Substitutions in a Nanobody Designed Against PQQ-Dependent Glucose Dehydrogenase

The target is PQQ-dependent glucose dehydrogenase: MLKYLPIAALSLFAAALTAAPASAQDAAAGAKLYASNCSACHGPDRAGMPGTFPALTDVNKRLDPKQIKEKIQKGGGLMPPFGQLSQKDVEDIAAFLKQ

The starting nanobody, numbered sequentially along its chain, is: QVQLAETGGGLVQPGGARTLSCAASESIASARMSGWYRQAPGKPRELVAEITRDGKIKYGDSLKGRFTISRDNAANTVNLQMNNLAPEDTALYYCNALYYRGGKPRLYWGQGTQVTVSS

Here is the predicted structure of the unmutated complex.
């Protein structure tokens, strides 16, 4: 009569590549997108051009994230609609602007 | 690239008048907005006047009534008539223009022209 020995569990040390997960809201990516798409009018410091283009330093107190995304997508007045930006791009810009 | 060149600056006596002109290297009629800003030493840049593509005009809060903006599409210029100048009007005056390029706003600036009102 053969007796079955318990299977010894082999512990494999897997080197986990801990890639930082791509955030749906990435403020660092948003800063780069802001520099290339927004800063010409709103300024690299988000101070705007008083009288013509509003400051964005306090935009998170005036608009919620949904309203910020809608403003970017639809534009208004002198601000064009940014239809070439993906939903991810717009979310990243909104995350940057909340800082 | 759009280039903007300001002319008409210089030294002026108090109570005097000046016309600044901004020549554009591309059609100013196609700009979504064009206008004038100024910056005095140690002060932030401030709106003087702007005109939109459809002809709506806005002036800086303290400048209304003394300054007049116009756009001359045939000459391809945006012009600023300044009257009753005072020492507080001493500044570097910049022309700007906003164009849409490939769905992106492009804001262009001139190098500025100095207006100095003698004290």
């Amino acid at each position: 009569m053969l007796k079955y020995l318990p299977i010894a569990a082999l512990s494999l040390f897997a080197a986990a590549l801990t890639a930082a997960p791509a955030s749906a809201q990435d403020a660092a990516a948003g800063a780069k997108l802001y520099a290339s798409n927004c800063s010409a009018c709103h300024g690299p410091d988000r101070a705007g051009m008083p009288g013509t283009f509003p400051a964005l330093t306090d935009v998170n107190k005036r608009l919620d994230p949904k309203q910020i995304k809608e403003k970017i997508q639809k534009g208004g007045g002198l601000m064009p609609p940014f239809g070439q930006l993906s939903q991810k791009d717009v979310e990243d810009i909104a995350a940057f602007l909340k800082q | 690239q759009v280039q903007l060149a300001e002319t008409g600056g210089g030294l002026v006596q108090p109570g005097g008048a000046r016309t600044l002109s901004c020549a554009a290297s591309e059609s100013i009629a196609s700009a979504r907005m064009s206008g004038w800003y100024r910056q005095a030493p140690g002060k932030p840049r401030e709106l003087v006047a702007e005109i939109t593509r459809d002809g709506k005009i806005k002036y800086g809060d303290s400048l209304k009534g003394r300054f007049t903006i116009s756009r001359d599409n045939a000459a391809n210029t945006v012009n600023l008539q300044m009257n009753n100048l005072a020492p507080e009007d001493t500044a570097l005056y910049y022309c700007n223009a906003l164009y849409y390029r490939g769905g992106k706003p492009r804001l262009y600036w001139g190098q500025g022209t100095q207006v100095t009102v003698s004290s």

All structures and rankings here are computed, and none has been tested by experiment.

The first design, Tyr100Trp in CDR3, ranks far higher than the start. Tyrosine hydrogen-bonds to the backbone of target Leu78 and rests against Pro80. Tryptophan keeps both interactions and also lies against target Leu78 and Met79, so its larger ring probably covers this nonpolar loop more fully. This becomes the working design.

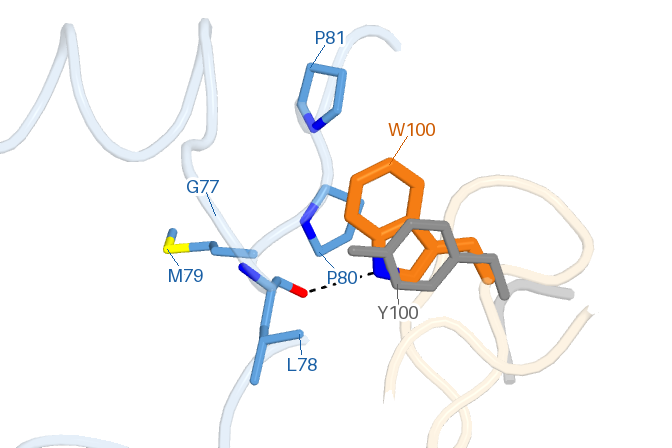
Tyr100Trp beside target Leu78, Met79 and Pro80, with the old side chain in gray, the new in orange and target residues in blue. Dashes in these pictures mark polar contacts in a single prediction; some don't hold up in repeat predictions, and the text doesn't count them.

Glu50Gln in CDR2 and Asn96Met in CDR3 are together expected to enhance affinity. Gln50 keeps the hydrogen bond to target Thr52, while residue 96 only grazes target Met49 before and after. Binder Met33 loses contact with target Phe53, as does binder Leu107 with target Met49, so the contacts do not explain the gain. Both substitutions are carried forward.

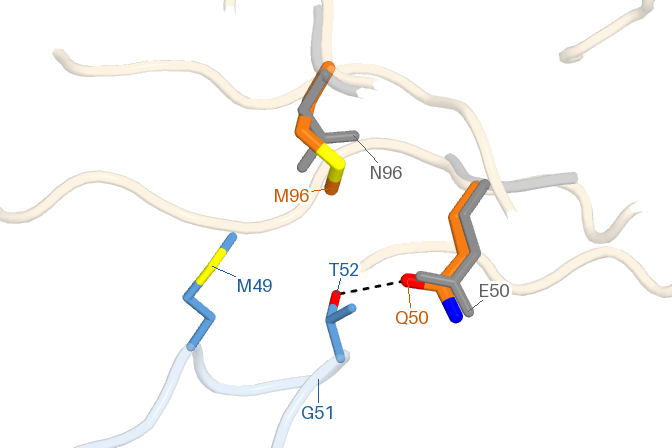
Glu50Gln and Asn96Met, with target Met49, Gly51 and Thr52.

With the reversal Gln50Glu, the ranking is about the same. Either side chain hydrogen-bonds to target Thr52, and charge seems to matter little here. This points to Met96 as the likelier source of the preceding gain. The working design retains Gln50.

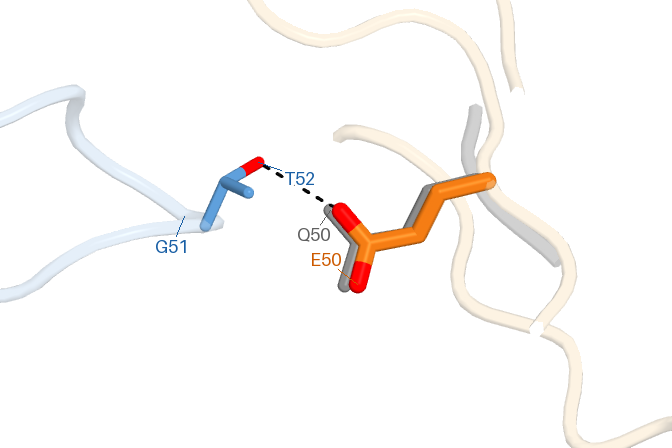
Gln50Glu, with target Gly51 and Thr52.

A design combining Met33Trp in CDR1 with Lys104Leu in CDR3 ranks lower. Trp33 adds target Thr52 to methionine's contact with Leu78, and Leu104 meets target Phe82 where lysine only skimmed the surface. Binder Tyr37 gains backbone hydrogen bonds and Met96 settles against target Met49, but binder Leu98 leaves target Leu78 and binder Pro105 leaves target Cys41. The new contacts may come at the expense of better ones, although neither substitution can be blamed individually. Both are dropped.

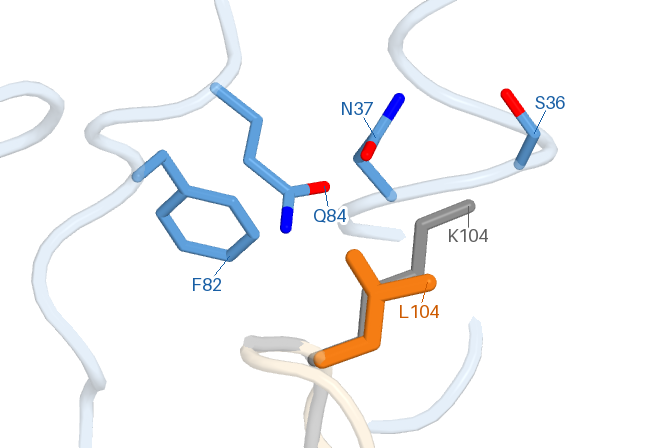
Lys104Leu, with target Ser36, Asn37, Phe82 and Gln84.

Gln50Thr leaves predicted affinity essentially unchanged. The shorter threonine gives up the hydrogen bond to target Thr52, while binder Met33 regains target Phe53 and binder Tyr37 bonds to the backbone of target Pro50. The lost bond appears dispensable, or at least replaceable, and the working design stands.

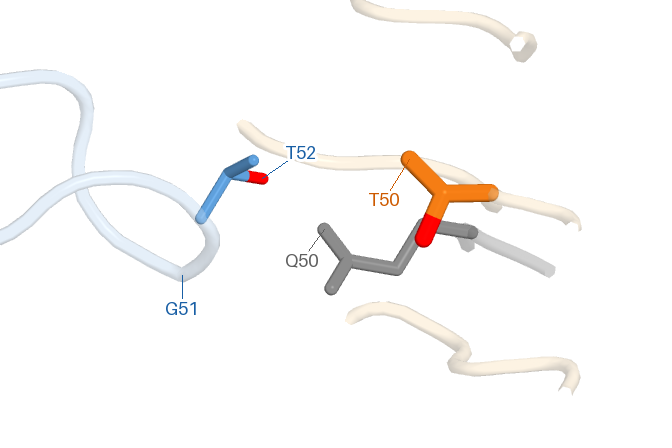
Gln50Thr, with target Gly51 and Thr52.

Gln50Pro together with Trp100Tyr ranks far lower, and the model finds no reliable placement for the nanobody. The pair removes both the glutamine that bonded to target Thr52 and the indole that covered target Leu78 to Pro80. Proline may also distort its β-strand, but its share of the loss cannot be separated.

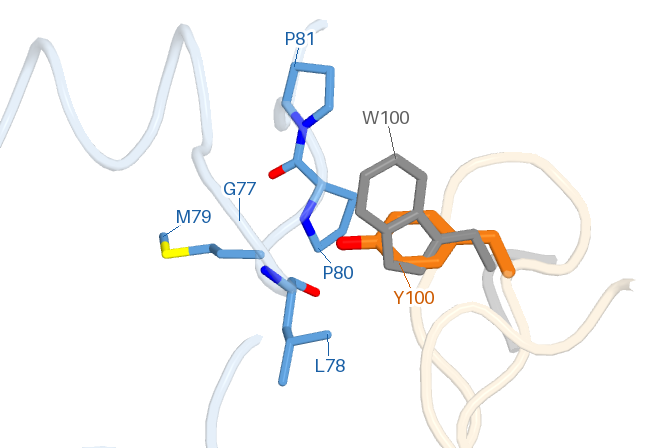
Trp100Tyr laid onto the earlier design's pose, with target Gly77 to Pro81.

Pairing Arg32Leu in CDR1 with Trp100Tyr is expected to reduce affinity sharply. Residue 32 stays at the fringe of target Leu78. Tyr100 keeps target Pro80 but loses Leu78 and Met79, and its hydrogen bond moves from the backbone of Leu78 to that of Pro81. Binder Leu98 also loses target Leu78, though Leu107 recovers target Met49. A weaker hold on Leu78 is a plausible cause, with the role of Arg32Leu unresolved.

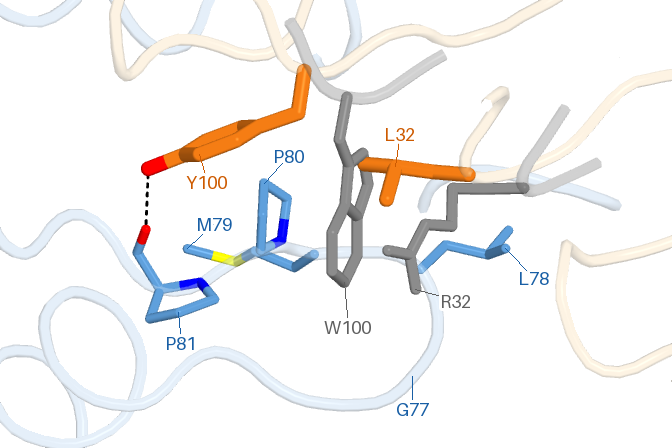
Trp100Tyr and Arg32Leu, with target Gly77 to Pro81.

The Lys104Tyr design ranks about level with the working design. Tyrosine lies against target Gln84, whereas lysine only brushed Ser36, Asn37, Pro80 and Gln84. Covering this polar edge of the site seems to add little, and Lys104 stays.

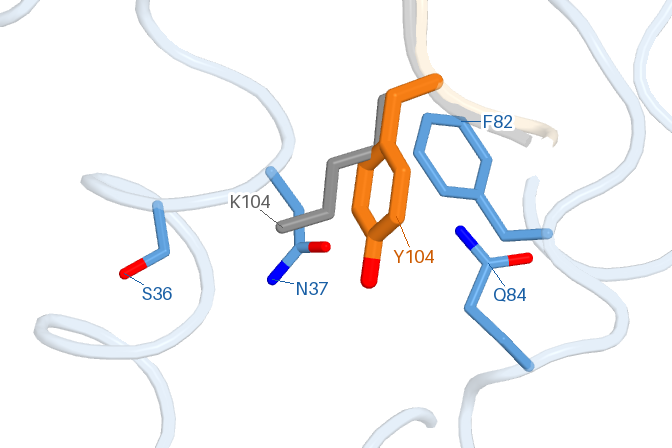
Lys104Tyr, with target Ser36, Asn37, Phe82 and Gln84.

For Gly103Phe, also in CDR3, no appreciable change in affinity is predicted. Glycine sits lightly near target Pro80 to Phe82 and Gln84, and the new ring leans on target Gly83 and Gln84. There is apparently room for it but little nonpolar surface to bury, and it is not adopted.

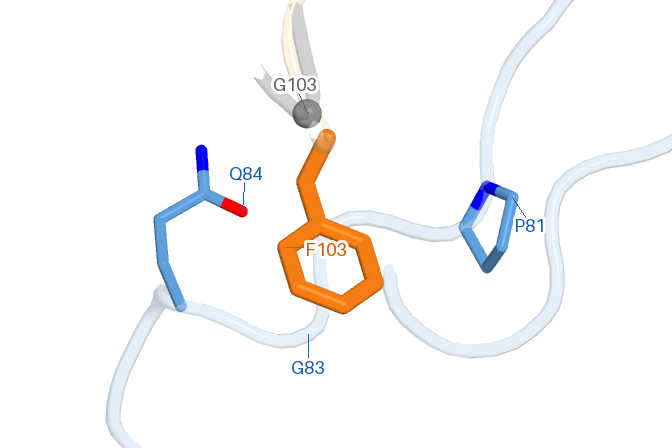
Gly103Phe, with target Pro81, Gly83 and Gln84.

Lys58Gln in CDR2 ranks far lower. Glutamine preserves the hydrogen bond to the backbone of target Gly51 but no longer lies against that residue as lysine does. A hydrogen bond alone thus seems insufficient, and lysine's long aliphatic chain, its positive charge, or both may be needed.

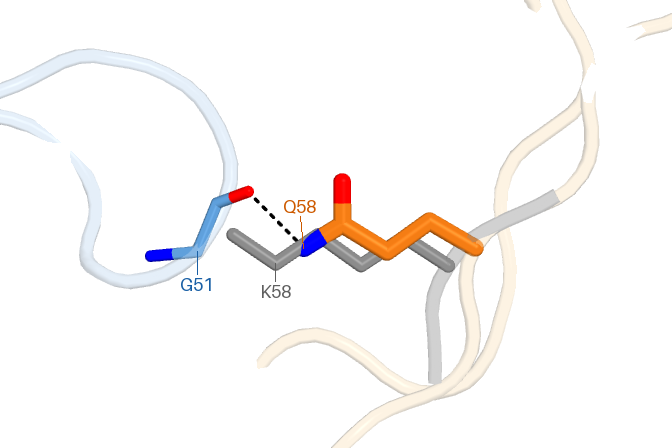
Lys58Gln, with target Gly51.

A large reduction in affinity is expected from Leu98Ala in CDR3. Leucine touches both Phe53 and Leu78 of the target, whereas alanine makes no stable contact. Binder Trp100 also loses its hydrogen bond to target Leu78 and its contact with Met79, and binder Pro105 loses target Pro80. Leu98 therefore appears both to fill a hydrophobic space and to position the rest of its loop.

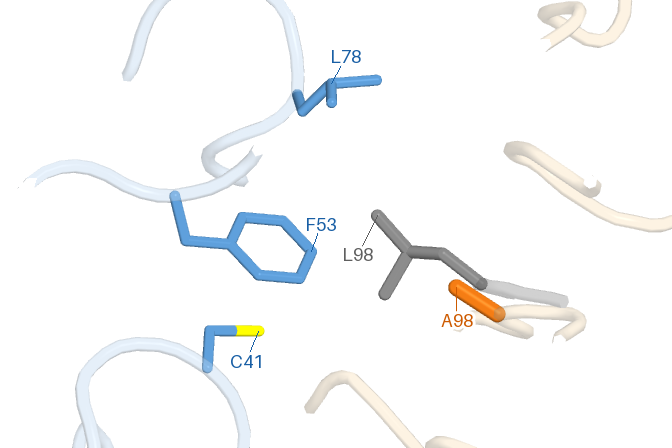
Leu98Ala, with target Cys41, Phe53 and Leu78.

When Gly103Phe is combined with Leu107Asp in CDR3, the design ranks far lower. Phe103 makes only glancing contacts here, and Asp107 abandons leucine's contact with target Phe53, merely approaching Ala40 and Met49. Because Gly103Phe alone was neutral, the aspartate is the probable cause, as it puts a charge beside a nonpolar patch.

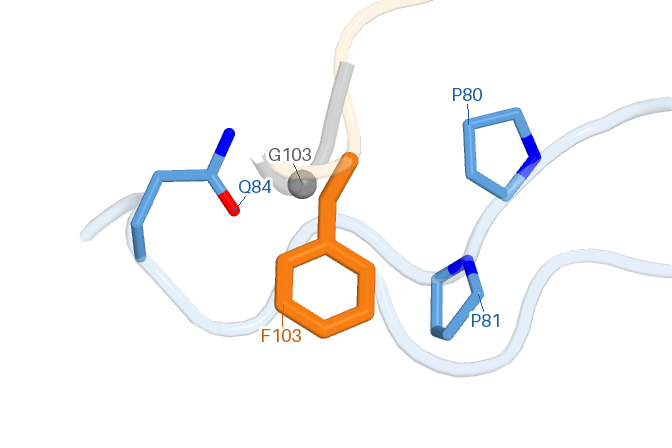
Gly103Phe, with target Pro80, Pro81 and Gln84.

Trp100Tyr with Gly103Phe is expected to reduce affinity. Phe103 reaches target Gln84, and binder Arg32 gains a hydrogen bond to the backbone of target Gly77. Tyr100 keeps the backbone bond to target Leu78 and the contact with Pro80, but no longer covers Leu78 and Met79. In line with the first design, the smaller ring probably accounts for the decline.

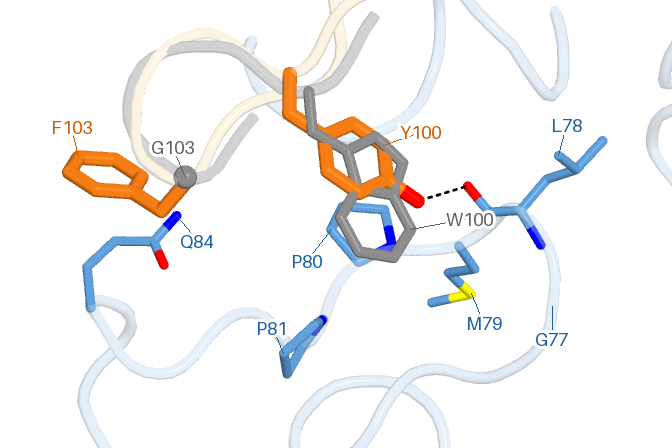
Trp100Tyr and Gly103Phe, with target Gly77 to Pro81 and Gln84.

Gly103Ile ranks below the working design. Isoleucine rests against target Gln84, much as the tolerated phenylalanine did, so the contacts do not explain the difference. Its β-branched side chain may fit the loop's backbone less well than glycine or phenylalanine.

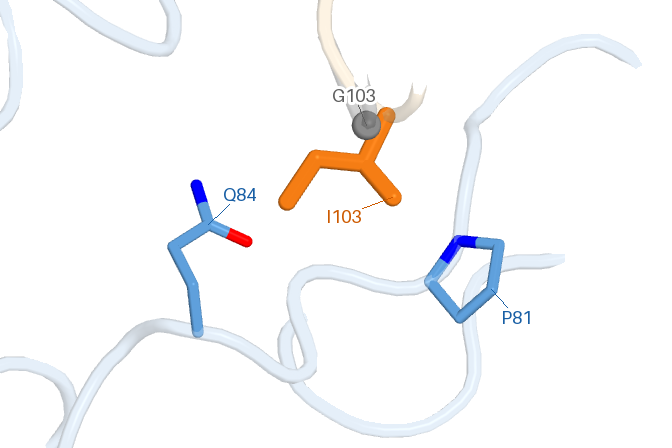
Gly103Ile, with target Pro81 and Gln84.

Lys58Asn is expected to reduce affinity greatly, and no dependable complex is obtained. Asparagine is uncharged and shorter even than glutamine, so it probably cannot reproduce the way lysine lies along target Gly51 and bonds to its backbone. Lys58 is retained.

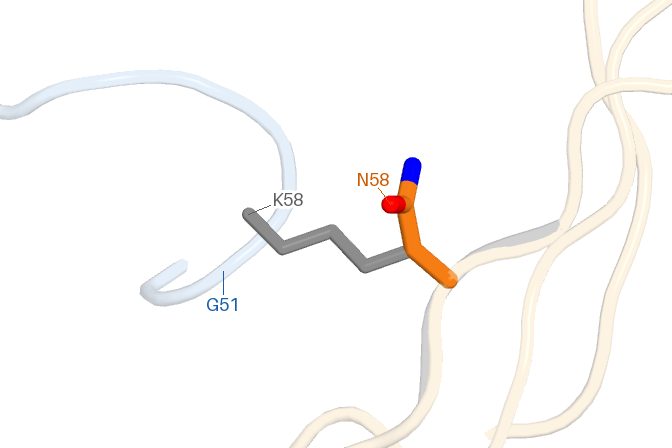
Lys58Asn laid onto the earlier design's pose, with target Gly51.

Thr52His, in the binder's CDR2, ranks higher. Threonine scarcely reaches target Leu78, whereas the histidine ring sits against it. This plausibly buries more of a leucine already contacted by binder Met33, Leu98 and Trp100. His52 enters the working design.

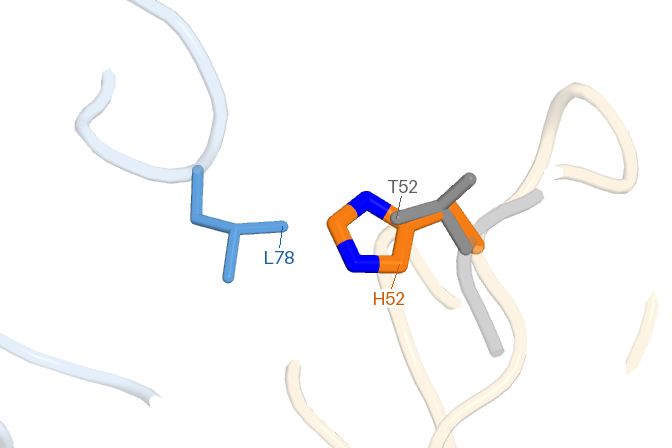
Binder Thr52His, with target Leu78.

With Leu98Glu, the design ranks far lower and cannot be placed on the target with confidence. A carboxylate replaces the leucine that met target Phe53 and Leu78, where burying a charge is likely to be costly. Together with the alanine result, this suggests that the position needs nonpolar bulk, and Leu98 is kept.

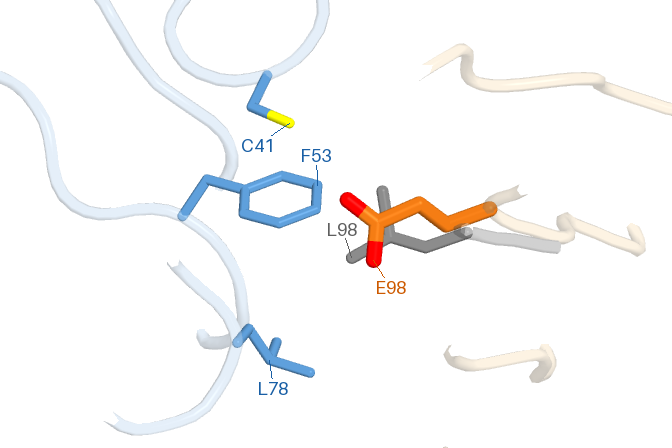
Leu98Glu, with target Cys41, Phe53 and Leu78.

The best design overall carries Glu50Gln, Thr52His, Asn96Met and Tyr100Trp, ranks far higher than the start, and has a confidently predicted interface: QVQLAETGGGLVQPGGARTLSCAASESIASARMSGWYRQAPGKPRELVAQIHRDGKIKYGDSLKGRFTISRDNAANTVNLQMNNLAPEDTALYYCMALYWRGGKPRLYWGQGTQVTVSS

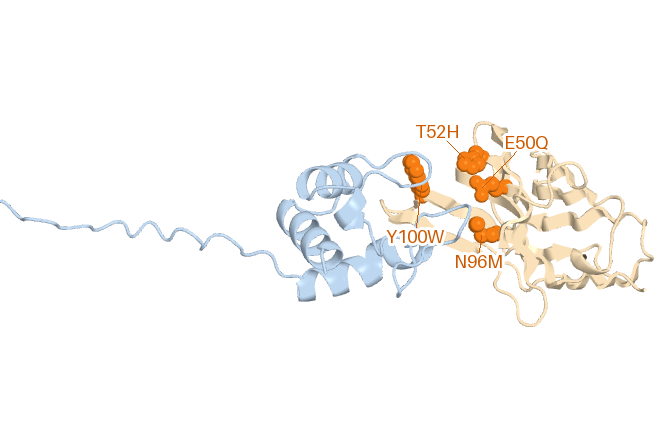
The whole final complex, with the target in pale blue, the binder in pale orange and the side chains that differ from the start as orange spheres.

The predictions favor a binder that covers the nonpolar surface formed by target Phe53 and Leu78 to Pro80. On the binder, this means tryptophan at 100, hydrogen-bonded to the backbone of target Leu78, with leucines at 98 and 107 against target Phe53 and histidine at 52 against target Leu78. Lysine is preferred at 58, where it meets target Gly51, and methionine appears useful at 96 for reasons the contacts leave unclear. Binder Met33, Tyr37, Leu47, Pro105 and Trp109 complete the modelled interface, along with a hydrogen bond from the backbone of binder Gly102 to target Gln84, though none was varied alone.

Binder position 50 accepts glutamine, glutamate or threonine, and aromatic rings at 103 or 104 bring no predicted benefit. The predictions disfavor acidic residues at 98 and 107, smaller side chains at 98 and 100, neutral amides at 58 and isoleucine at 103. Added contact appears to help most around target Leu78 and to offer little at the polar rim near Gln84.